# Reading a Nanobody Interface: Substitutions Against a DUF2200 Protein

The target is a bacterial DUF2200 domain-containing protein. Its site combines helices and loops, with hydrophobic side chains beside a run of lysines. The binder is a 125-residue nanobody.

Target sequence: MIEHKIFTMNFANIYSLYIKKITKKGRTIDELHDLIYWLTGFDGASLDEILKKQVSFRDFFHIAPALNPERHKIKGSICGIKIESISDPLMKEIRYLDKIVDDLAKGKTLERIKTRL

Starting nanobody: EVQLVESGGGLVQPGGSLRLSCAASGFTFDDPVTAWFRQAPGKEREGVSGIDLRDGSTYYADSVKGRFTISSDNAKNTVYLQMNSLRPEDTAVYYCARMDELGNLGYYPFAADYWGKGTLVTVSS

Computed backbone of the complex, before any changes:
């Protein structure tokens, strides 16, 4: 069985990449956290705990307390692939997160990102 | 801010060679790796090769090892990808990118902070 290697990547490293991307564009860690909480149901304490445990990207989504059903409205391209064309469920979850982080880095407001207006 | 411009794509027969160039303007300490990705129609972007401009360390995807060679000319701010023994499966748009470490190259294209516009390579008889 072939498994995409991104699934086993340490989420703490990915989180550090997200911080770099958004802070280079003048966005704040609080804004990034707001989006993560909105998407996954984590809060400050539980996100901190998961980062310390160095869980995989797969386990990050498996542990997520309440994946937001509005995430299915996230459309468009990220890194040259349309999210709506992705068939693997875990890859789709990852690209939802990547897309909203990308939106933040590109200057969209939290409201626009969450409502998809 | 870094801007990346790829060149050197074209049509070539199987077994042929091409040399891609990635010319960079600007510099960032946070993104010392220059990487090549490729995207075939209907597929995700995949990492091909990368070079850490600070120490010269390189990465090659298994599918291109022994056929492709990455190199840099730091005086010209240019990274090259020499592609030999080309196969139809190498047909793709090739993108230059900048990122923070080689370890992300093959697995996580969102790790790249800067992308070029791409150059088309077609391998066809």
């Amino acid at each position: 069985m072939i498994e995409h290697k991104i699934f086993t990547m340490n989420f703490a490293n990915i989180y550090s990449l997200y911080i770099k991307k958004i802070t280079k564009k003048g966005r704040t860690i609080d804004e990034l956290h707001d989006l993560i909480y909105w998407l996954t149901g984590f809060d400050g304490a539980s996100l901190d705990e998961i980062l310390k445990k160095q869980v995989s990207f797969r386990d990050f989504f498996h542990i997520a307390p309440a994946l937001n059903p509005e995430r299915h409205k996230i459309k468009g391209s990220i890194c040259g692939i349309k999210i709506e064309s992705i068939s693997d469920p875990l890859m789709k979850e990852i690209r939802y997160l990547d897309k909203i982080v990308d939106d933040l880095a590109k200057g969209k407001t939290l409201e626009r990102i969450k409502t998809r207006l | 801010e870094v801007q990346l411009v790829e060149s050197g794509g074209g049509l070539v027969q199987p077994g042929g060679s091409l040399r891609l160039s990635c010319a960079a303007s600007g510099f960032t300490f946070d993104d010392p790796v220059t990487a090549w990705f490729r995207q075939a129609p209907g597929k995700e972007r995949e990492g091909v090769s990368g070079i850490d401009l600070r120490d010269g360390s390189t990465y090659y995807a298994d599918s291109v090892k022994g056929r492709f060679t990455i190199s840099s000319d730091n005086a010209k701010n240019t990274v090259y990808l020499q592609m030999n023994s080309l196969r139809p499966e190498d047909t793709a748009v090739y993108y230059c990118a900048r990122m923070d470490e080689l370890g992300n190259l093959g697995y996580y294209p969102f790790a790249a902070d800067y992308w070029g516009k791409g150059t088309l390579v077609t391998v066809s008889s």

Numbering is sequential along each chain, without an antibody numbering scheme. All structures and binding changes here are computed predictions, and none comes from the lab.

The starting nanobody, our first lead, lays its CDR3 loop across the site, from target I6 to K24 and D102. CDR1 also reaches target K24, while framework residues Q39, E44 and R45 meet the target's C79–I81 loop and R95.

## 1. D31L, Y108F, P109M and F110E

Problem: In CDR1, D31 forms a salt bridge with target K24. In CDR3, Y108 hydrogen-bonds to target Y18 and D98, P109 rests on target C79, and F110 sits among target Y18, K21, I78, C79, D98, V101 and D102. Would you keep a design with D31L, Y108F, P109M and F110E, or drop it?

Solution: Drop it; predicted binding suffers greatly, and no reliable binding mode emerges. A glutamate near the target's aspartates is a plausible liability, but this design cannot assign blame to any one substitution.

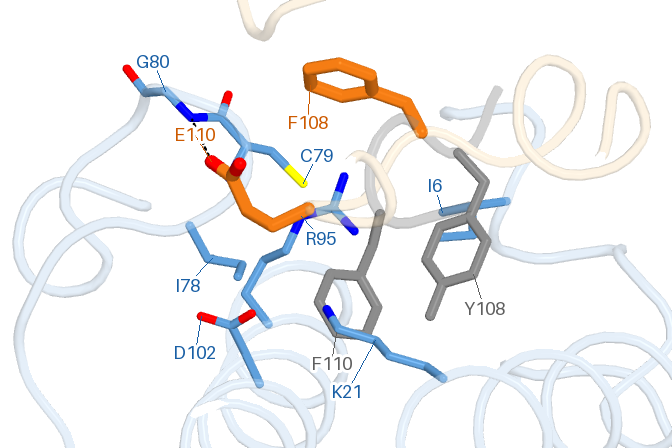
F110E and Y108F near target I6, K21, C79, R95 and D102, with old side chains gray, new ones orange and target residues blue. These views use one predicted model apiece and draw its polar contacts as dashes; the text follows the consensus of the predictions, so the two can differ.

## 2. F110Y

Problem: Binder F110 touches both hydrophobic and acidic target residues, and its backbone hydrogen-bonds to target K21. F110Y adds only a hydroxyl. Does binding go up, go down or stay flat?

Solution: Down, sharply, in the prediction. The nanobody can no longer be placed with confidence. In this arrangement, the pocket may lack room or a well-positioned partner for the hydroxyl.

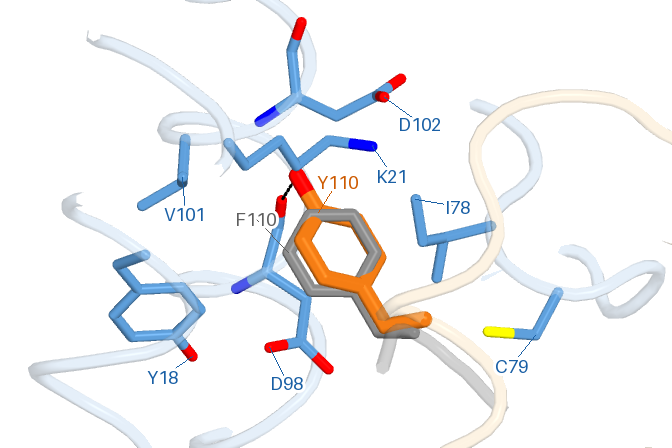
F110Y with target Y18, K21, I78, C79, D98, V101 and D102.

## 3. A111L

Problem: A111 in CDR3 lies against target L17. If A111L is the only difference from the current lead, does binding remain the same?

Solution: No, it is predicted to decrease. Leucine touches target L17 and K21, and neighbouring contacts rearrange. Some appear, such as binder N104 against target L17, but binder D100 loses its salt bridge to target K20 and binder F110 leaves target V101. The extra bulk probably displaces the loop.

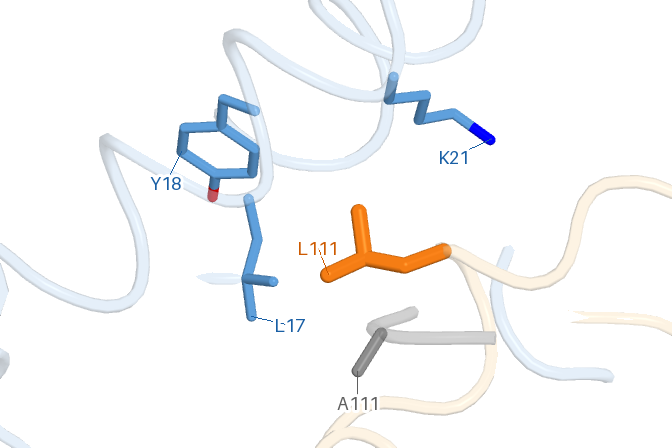
A111L beside target L17, Y18 and K21.

## 4. D113I

Problem: D113 in CDR3 forms salt bridges with target K21 and K24. Is D113I a gain-of-affinity substitution?

Solution: Yes, predicted affinity improves, and this design becomes the current lead. Isoleucine packs against the same lysines. A lysine has a long hydrocarbon stem beneath its charge, and covering that stem may be worth more here than an ion pair competing with water.

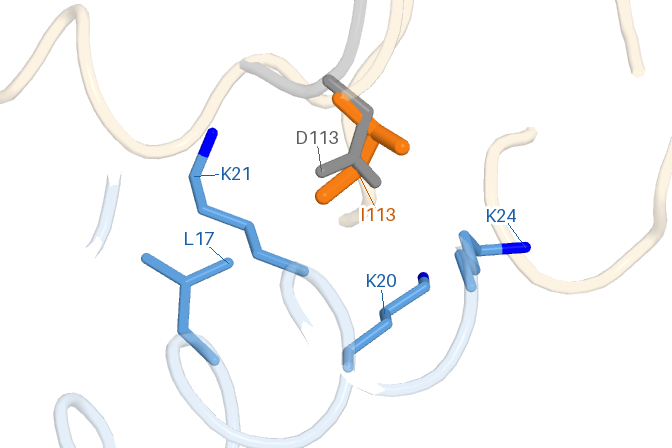
D113I with target L17, K20, K21 and K24.

## 5. F110Y alongside I113

Problem: The current lead now carries I113, while F110 keeps its place among target Y18, I78, V101 and their neighbours. Is binding worse or better with F110Y in this setting?

Solution: Far worse, as modelled, again without a dependable pose. The change at binder position 113 is evidently not enough to accommodate the hydroxyl.

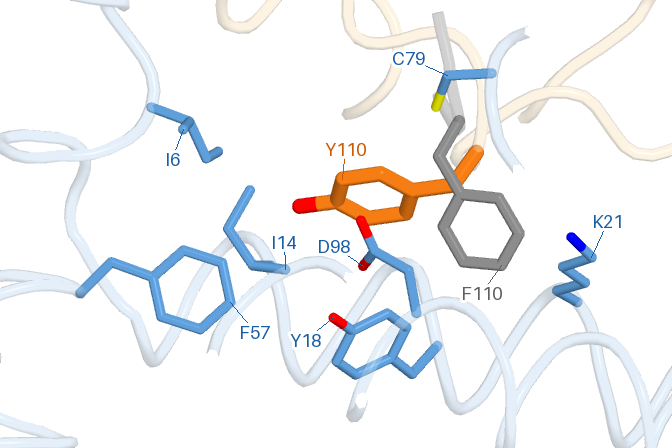
F110Y with target I6, I14, Y18, K21, F57, C79 and D98.

## 6. Y108F

Problem: Binder Y108 nestles against target I6, I14 and L17 and hydrogen-bonds to target D98. Y108F keeps the ring and removes the hydroxyl. Good idea or bad idea for binding?

Solution: Bad idea; predicted binding drops steeply, and no convincing complex forms. The hydrogen bond to target D98 probably fixes the ring within its hydrophobic surroundings. This substitution might alone have been enough to undo design 1.

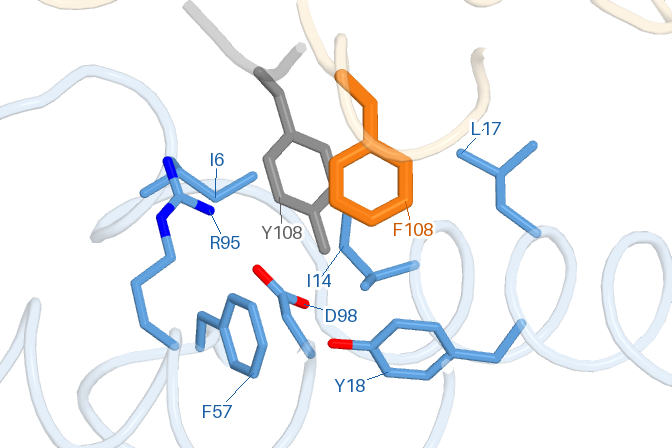
Y108F among target I6, I14, L17, Y18, F57 and D98.

## 7. Y114L

Problem: Y114, at the end of CDR3, only grazes target K24. Would you keep the Y114L design or drop it?

Solution: Either way; computed binding hardly shifts, and the current lead stays. Leucine finds no lasting target contact. Elsewhere, binder E44 gains contact with target M91 while binder I113 loses it with target K21. Position 114 appears peripheral.

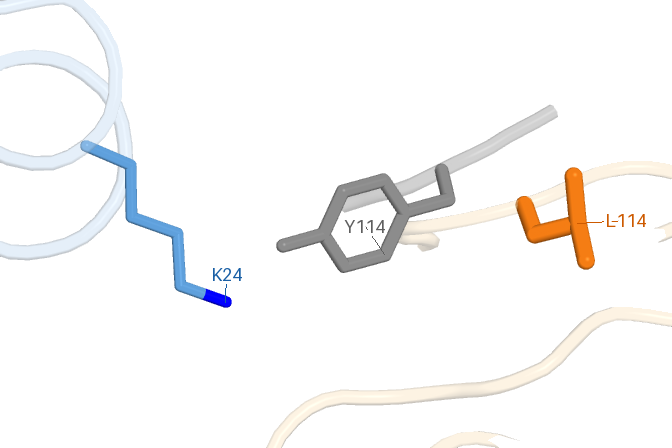
Y114L near target K24.

## 8. F110L

Problem: The ring of binder F110 reaches target C79 and V101, among others. F110L keeps the position hydrophobic but makes it smaller and nonaromatic. Is binding up, down or flat?

Solution: Down, by a large predicted margin. Leucine retains target Y18, K21, I78, D98 and D102, along with the backbone hydrogen bond, but loses target C79 and V101. Hydrophobicity alone seems insufficient, since filling this pocket probably takes the reach and flat shape of a ring.

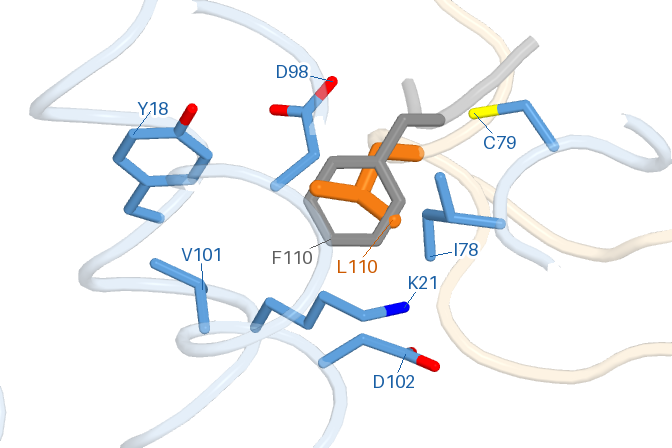
F110L with target Y18, K21, I78, C79, D98, V101 and D102.

## 9. Y114T

Problem: Return to binder Y114 and its faint contact with target K24. With the small, polar replacement Y114T as the only difference, would binding remain the same?

Solution: Yes, it is expected to stay about the same, and the current lead keeps its tyrosine. Threonine makes no persistent contact. Similar results for such different replacements suggest that this side chain contributes little.

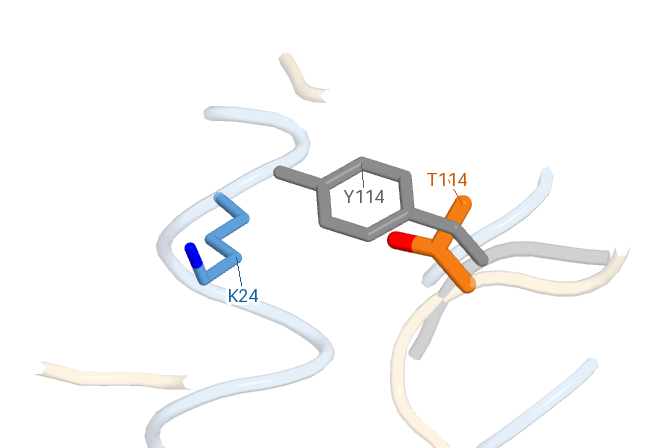
Y114T near target K24.

## 10. D55S, M99R, Y107L and I113D

Problem: D55 in CDR2 and M99 in CDR3 have no stable target contact. Binder Y107 leans on target K5, and binder I113 on target K21 and K24. Do D55S, M99R, Y107L and I113D together bring a gain in affinity?

Solution: No, they reduce predicted affinity. Binder S55, R99 and L107 do not engage the target, and D113 forms a salt bridge with target K24. Reversing the favorable substitution from design 4 probably contributes, and arginine may be unwelcome near lysines, but the effects are not separated here.

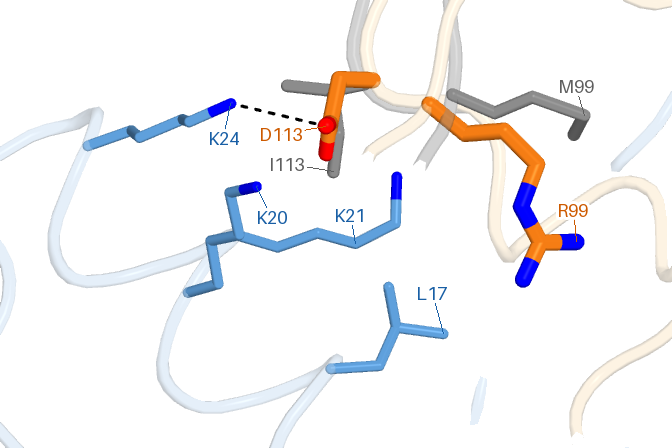
I113D and M99R with target L17, K20, K21 and K24.

## 11. D31E

Problem: In the current lead, D31 of CDR1 forms salt bridges with target K20 and K24. D31E keeps the charge and adds a methylene. Does that make binding worse or better?

Solution: Better, by prediction, so E31 joins I113 in the current lead. Glutamate retains the salt bridges and also packs against target K20. Binder Y114 settles onto target K24, while binder Y108 loses target L17. The longer side chain may reach the lysines more comfortably.

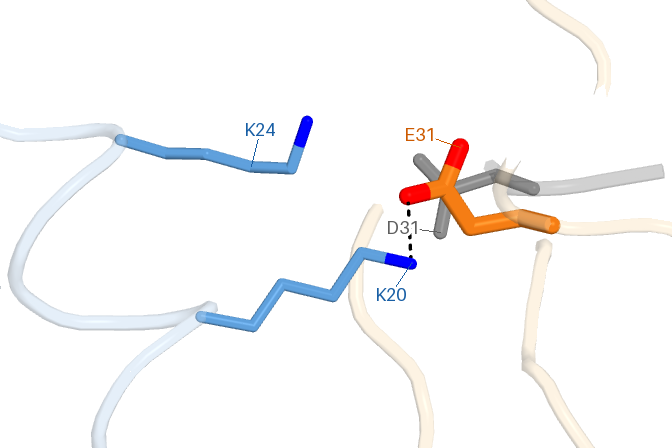
D31E with target K20 and K24.

## 12. N104P

Problem: N104 in CDR3 just brushes target M9. Is N104P a good idea or a bad one for binding?

Solution: A good one; modelled affinity rises, and P104 is carried forward. Proline touches target M9 just as lightly, so contacts do not explain the gain. Its restricted backbone may help hold the loop in a binding shape.

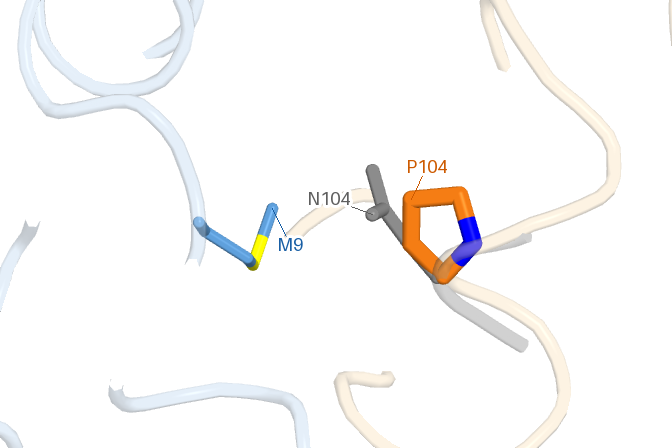
N104P near target M9.

## 13. M99D, G106L, F110Y and I113A

Problem: In CDR3, M99 and G106 make no lasting target contact, F110 occupies its usual pocket, and I113 now rests on target K20 and K24. Would you keep or drop the combination of M99D, G106L, F110Y and I113A?

Solution: Keep it; predicted binding improves, and all four enter the current lead. The pose shifts. Binder D99 forms a salt bridge with target K24, while L106 remains unengaged. Binder A113 touches target K21 and K24, and its backbone hydrogen-bonds to target K25.

Binder Y110 leaves target Y18, V101 and D102, keeps I78, C79 and D98, and hydrogen-bonds to target R95. Framework Q39 and E44 gain hydrogen bonds to the target's C79 backbone and H4, respectively, while binder E31 loses its bridge to target K20.

Why is tyrosine tolerated now? Its companions may permit a pose in which the hydroxyl finds a partner. The credit belongs to the combination.

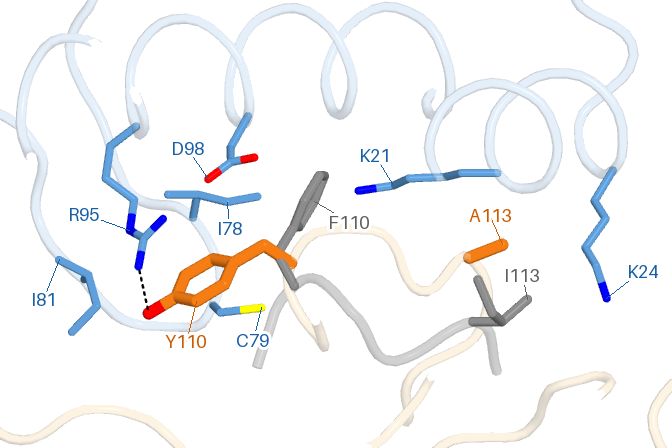
F110Y and I113A with target K21, K24, I78, C79, R95 and D98.

## 14. D100E

Problem: D100 in CDR3 lies against target K20 and forms salt bridges with target K20 and K24. Up, down or flat after D100E?

Solution: Essentially flat in the prediction, so D100 stays. Glutamate preserves the bridges and moves its packing to target K24. Charge seems to matter more than length here, whereas length helps at binder position 31.

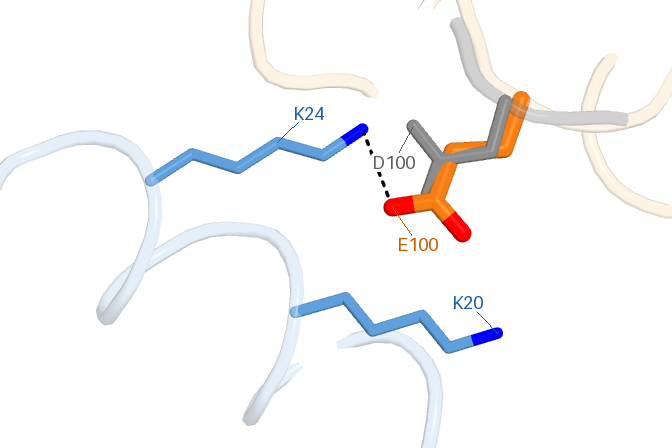
D100E with target K20 and K24.

## 15. A112Y

Problem: A112 in CDR3 has only a glancing contact with target K21. Would binding remain the same with A112Y alone?

Solution: No, it is predicted to decrease greatly. Tyrosine also scarcely reaches target K21. Binder Y107, Y108 and A111 lose packing against target I14, M9 and Y18, respectively. New polar contacts, from binder E101 to target K20 and binder Y108 to target Y18, apparently fail to compensate. The large ring probably distorts the loop.

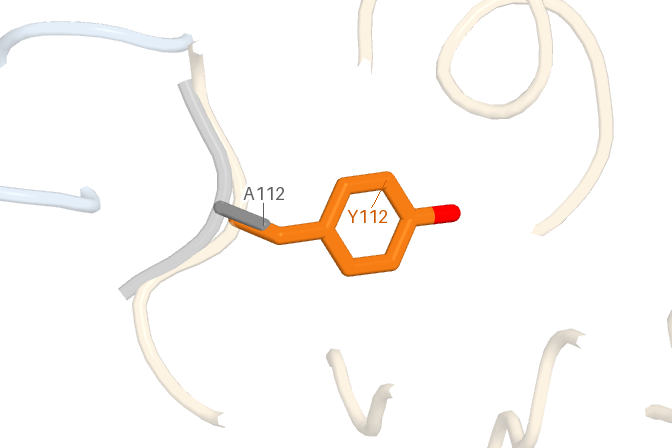
A112Y, with no target residue close enough to be drawn.

## 16. D100Q, P104F, Y108F and Y110E

Problem: Binder D100 pairs with target K20 and K24, and P104 now rests on target L17. Binder Y108 and Y110 hydrogen-bond to target D98 and R95, respectively. Do D100Q, P104F, Y108F and Y110E add up to an affinity gain?

Solution: No, predicted affinity falls sharply, and no trustworthy pose remains. The design removes a charge that complements the lysines, a backbone constraint, a hydroxyl and a ring. Y108F is already damaging alone in design 6, but its share here is unknown.

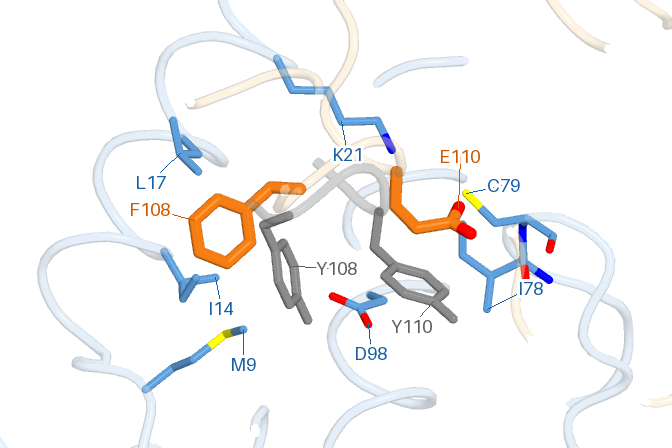
Y108F and Y110E laid onto the earlier design's pose, with target M9, I14, L17, K21, I78, C79 and D98.

## What this target wants from a binder

The best overall is design 13, carrying D31E, M99D, N104P, G106L, F110Y and D113A relative to the start. Its predicted binding is far better than the starting nanobody's, and its interface is modelled with confidence.

Final sequence: EVQLVESGGGLVQPGGSLRLSCAASGFTFDEPVTAWFRQAPGKEREGVSGIDLRDGSTYYADSVKGRFTISSDNAKNTVYLQMNSLRPEDTAVYYCARDDELGPLLYYPYAAAYWGKGTLVTVSS

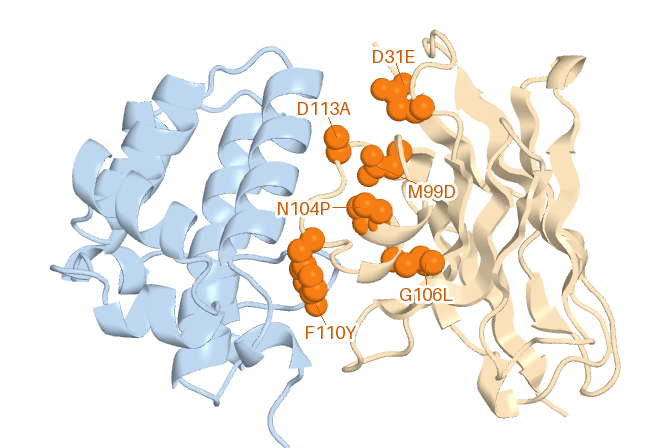
The whole final complex, with the target pale blue, the binder pale orange and side chains that differ from the start as orange spheres.

The predictions favor aromatic anchors at binder positions 108 and 110. Position 108 wants tyrosine, with its ring among hydrophobic residues and its hydroxyl on target D98. Position 110 wants phenylalanine in the original pose, with tyrosine succeeding only alongside other substitutions and a shifted pose. Framework contacts around target C79 and R95 support this core.

Near target K20 and K24, the best design places acids at binder positions 31, 99 and 100, yet position 113 fares better with a nonpolar side chain. Proline is favored at 104, and 114 tolerates both replacements tried.

The predictions argue against enlarging the alanines at 111 and 112, removing the hydroxyl at 108 or giving up the ring at 110.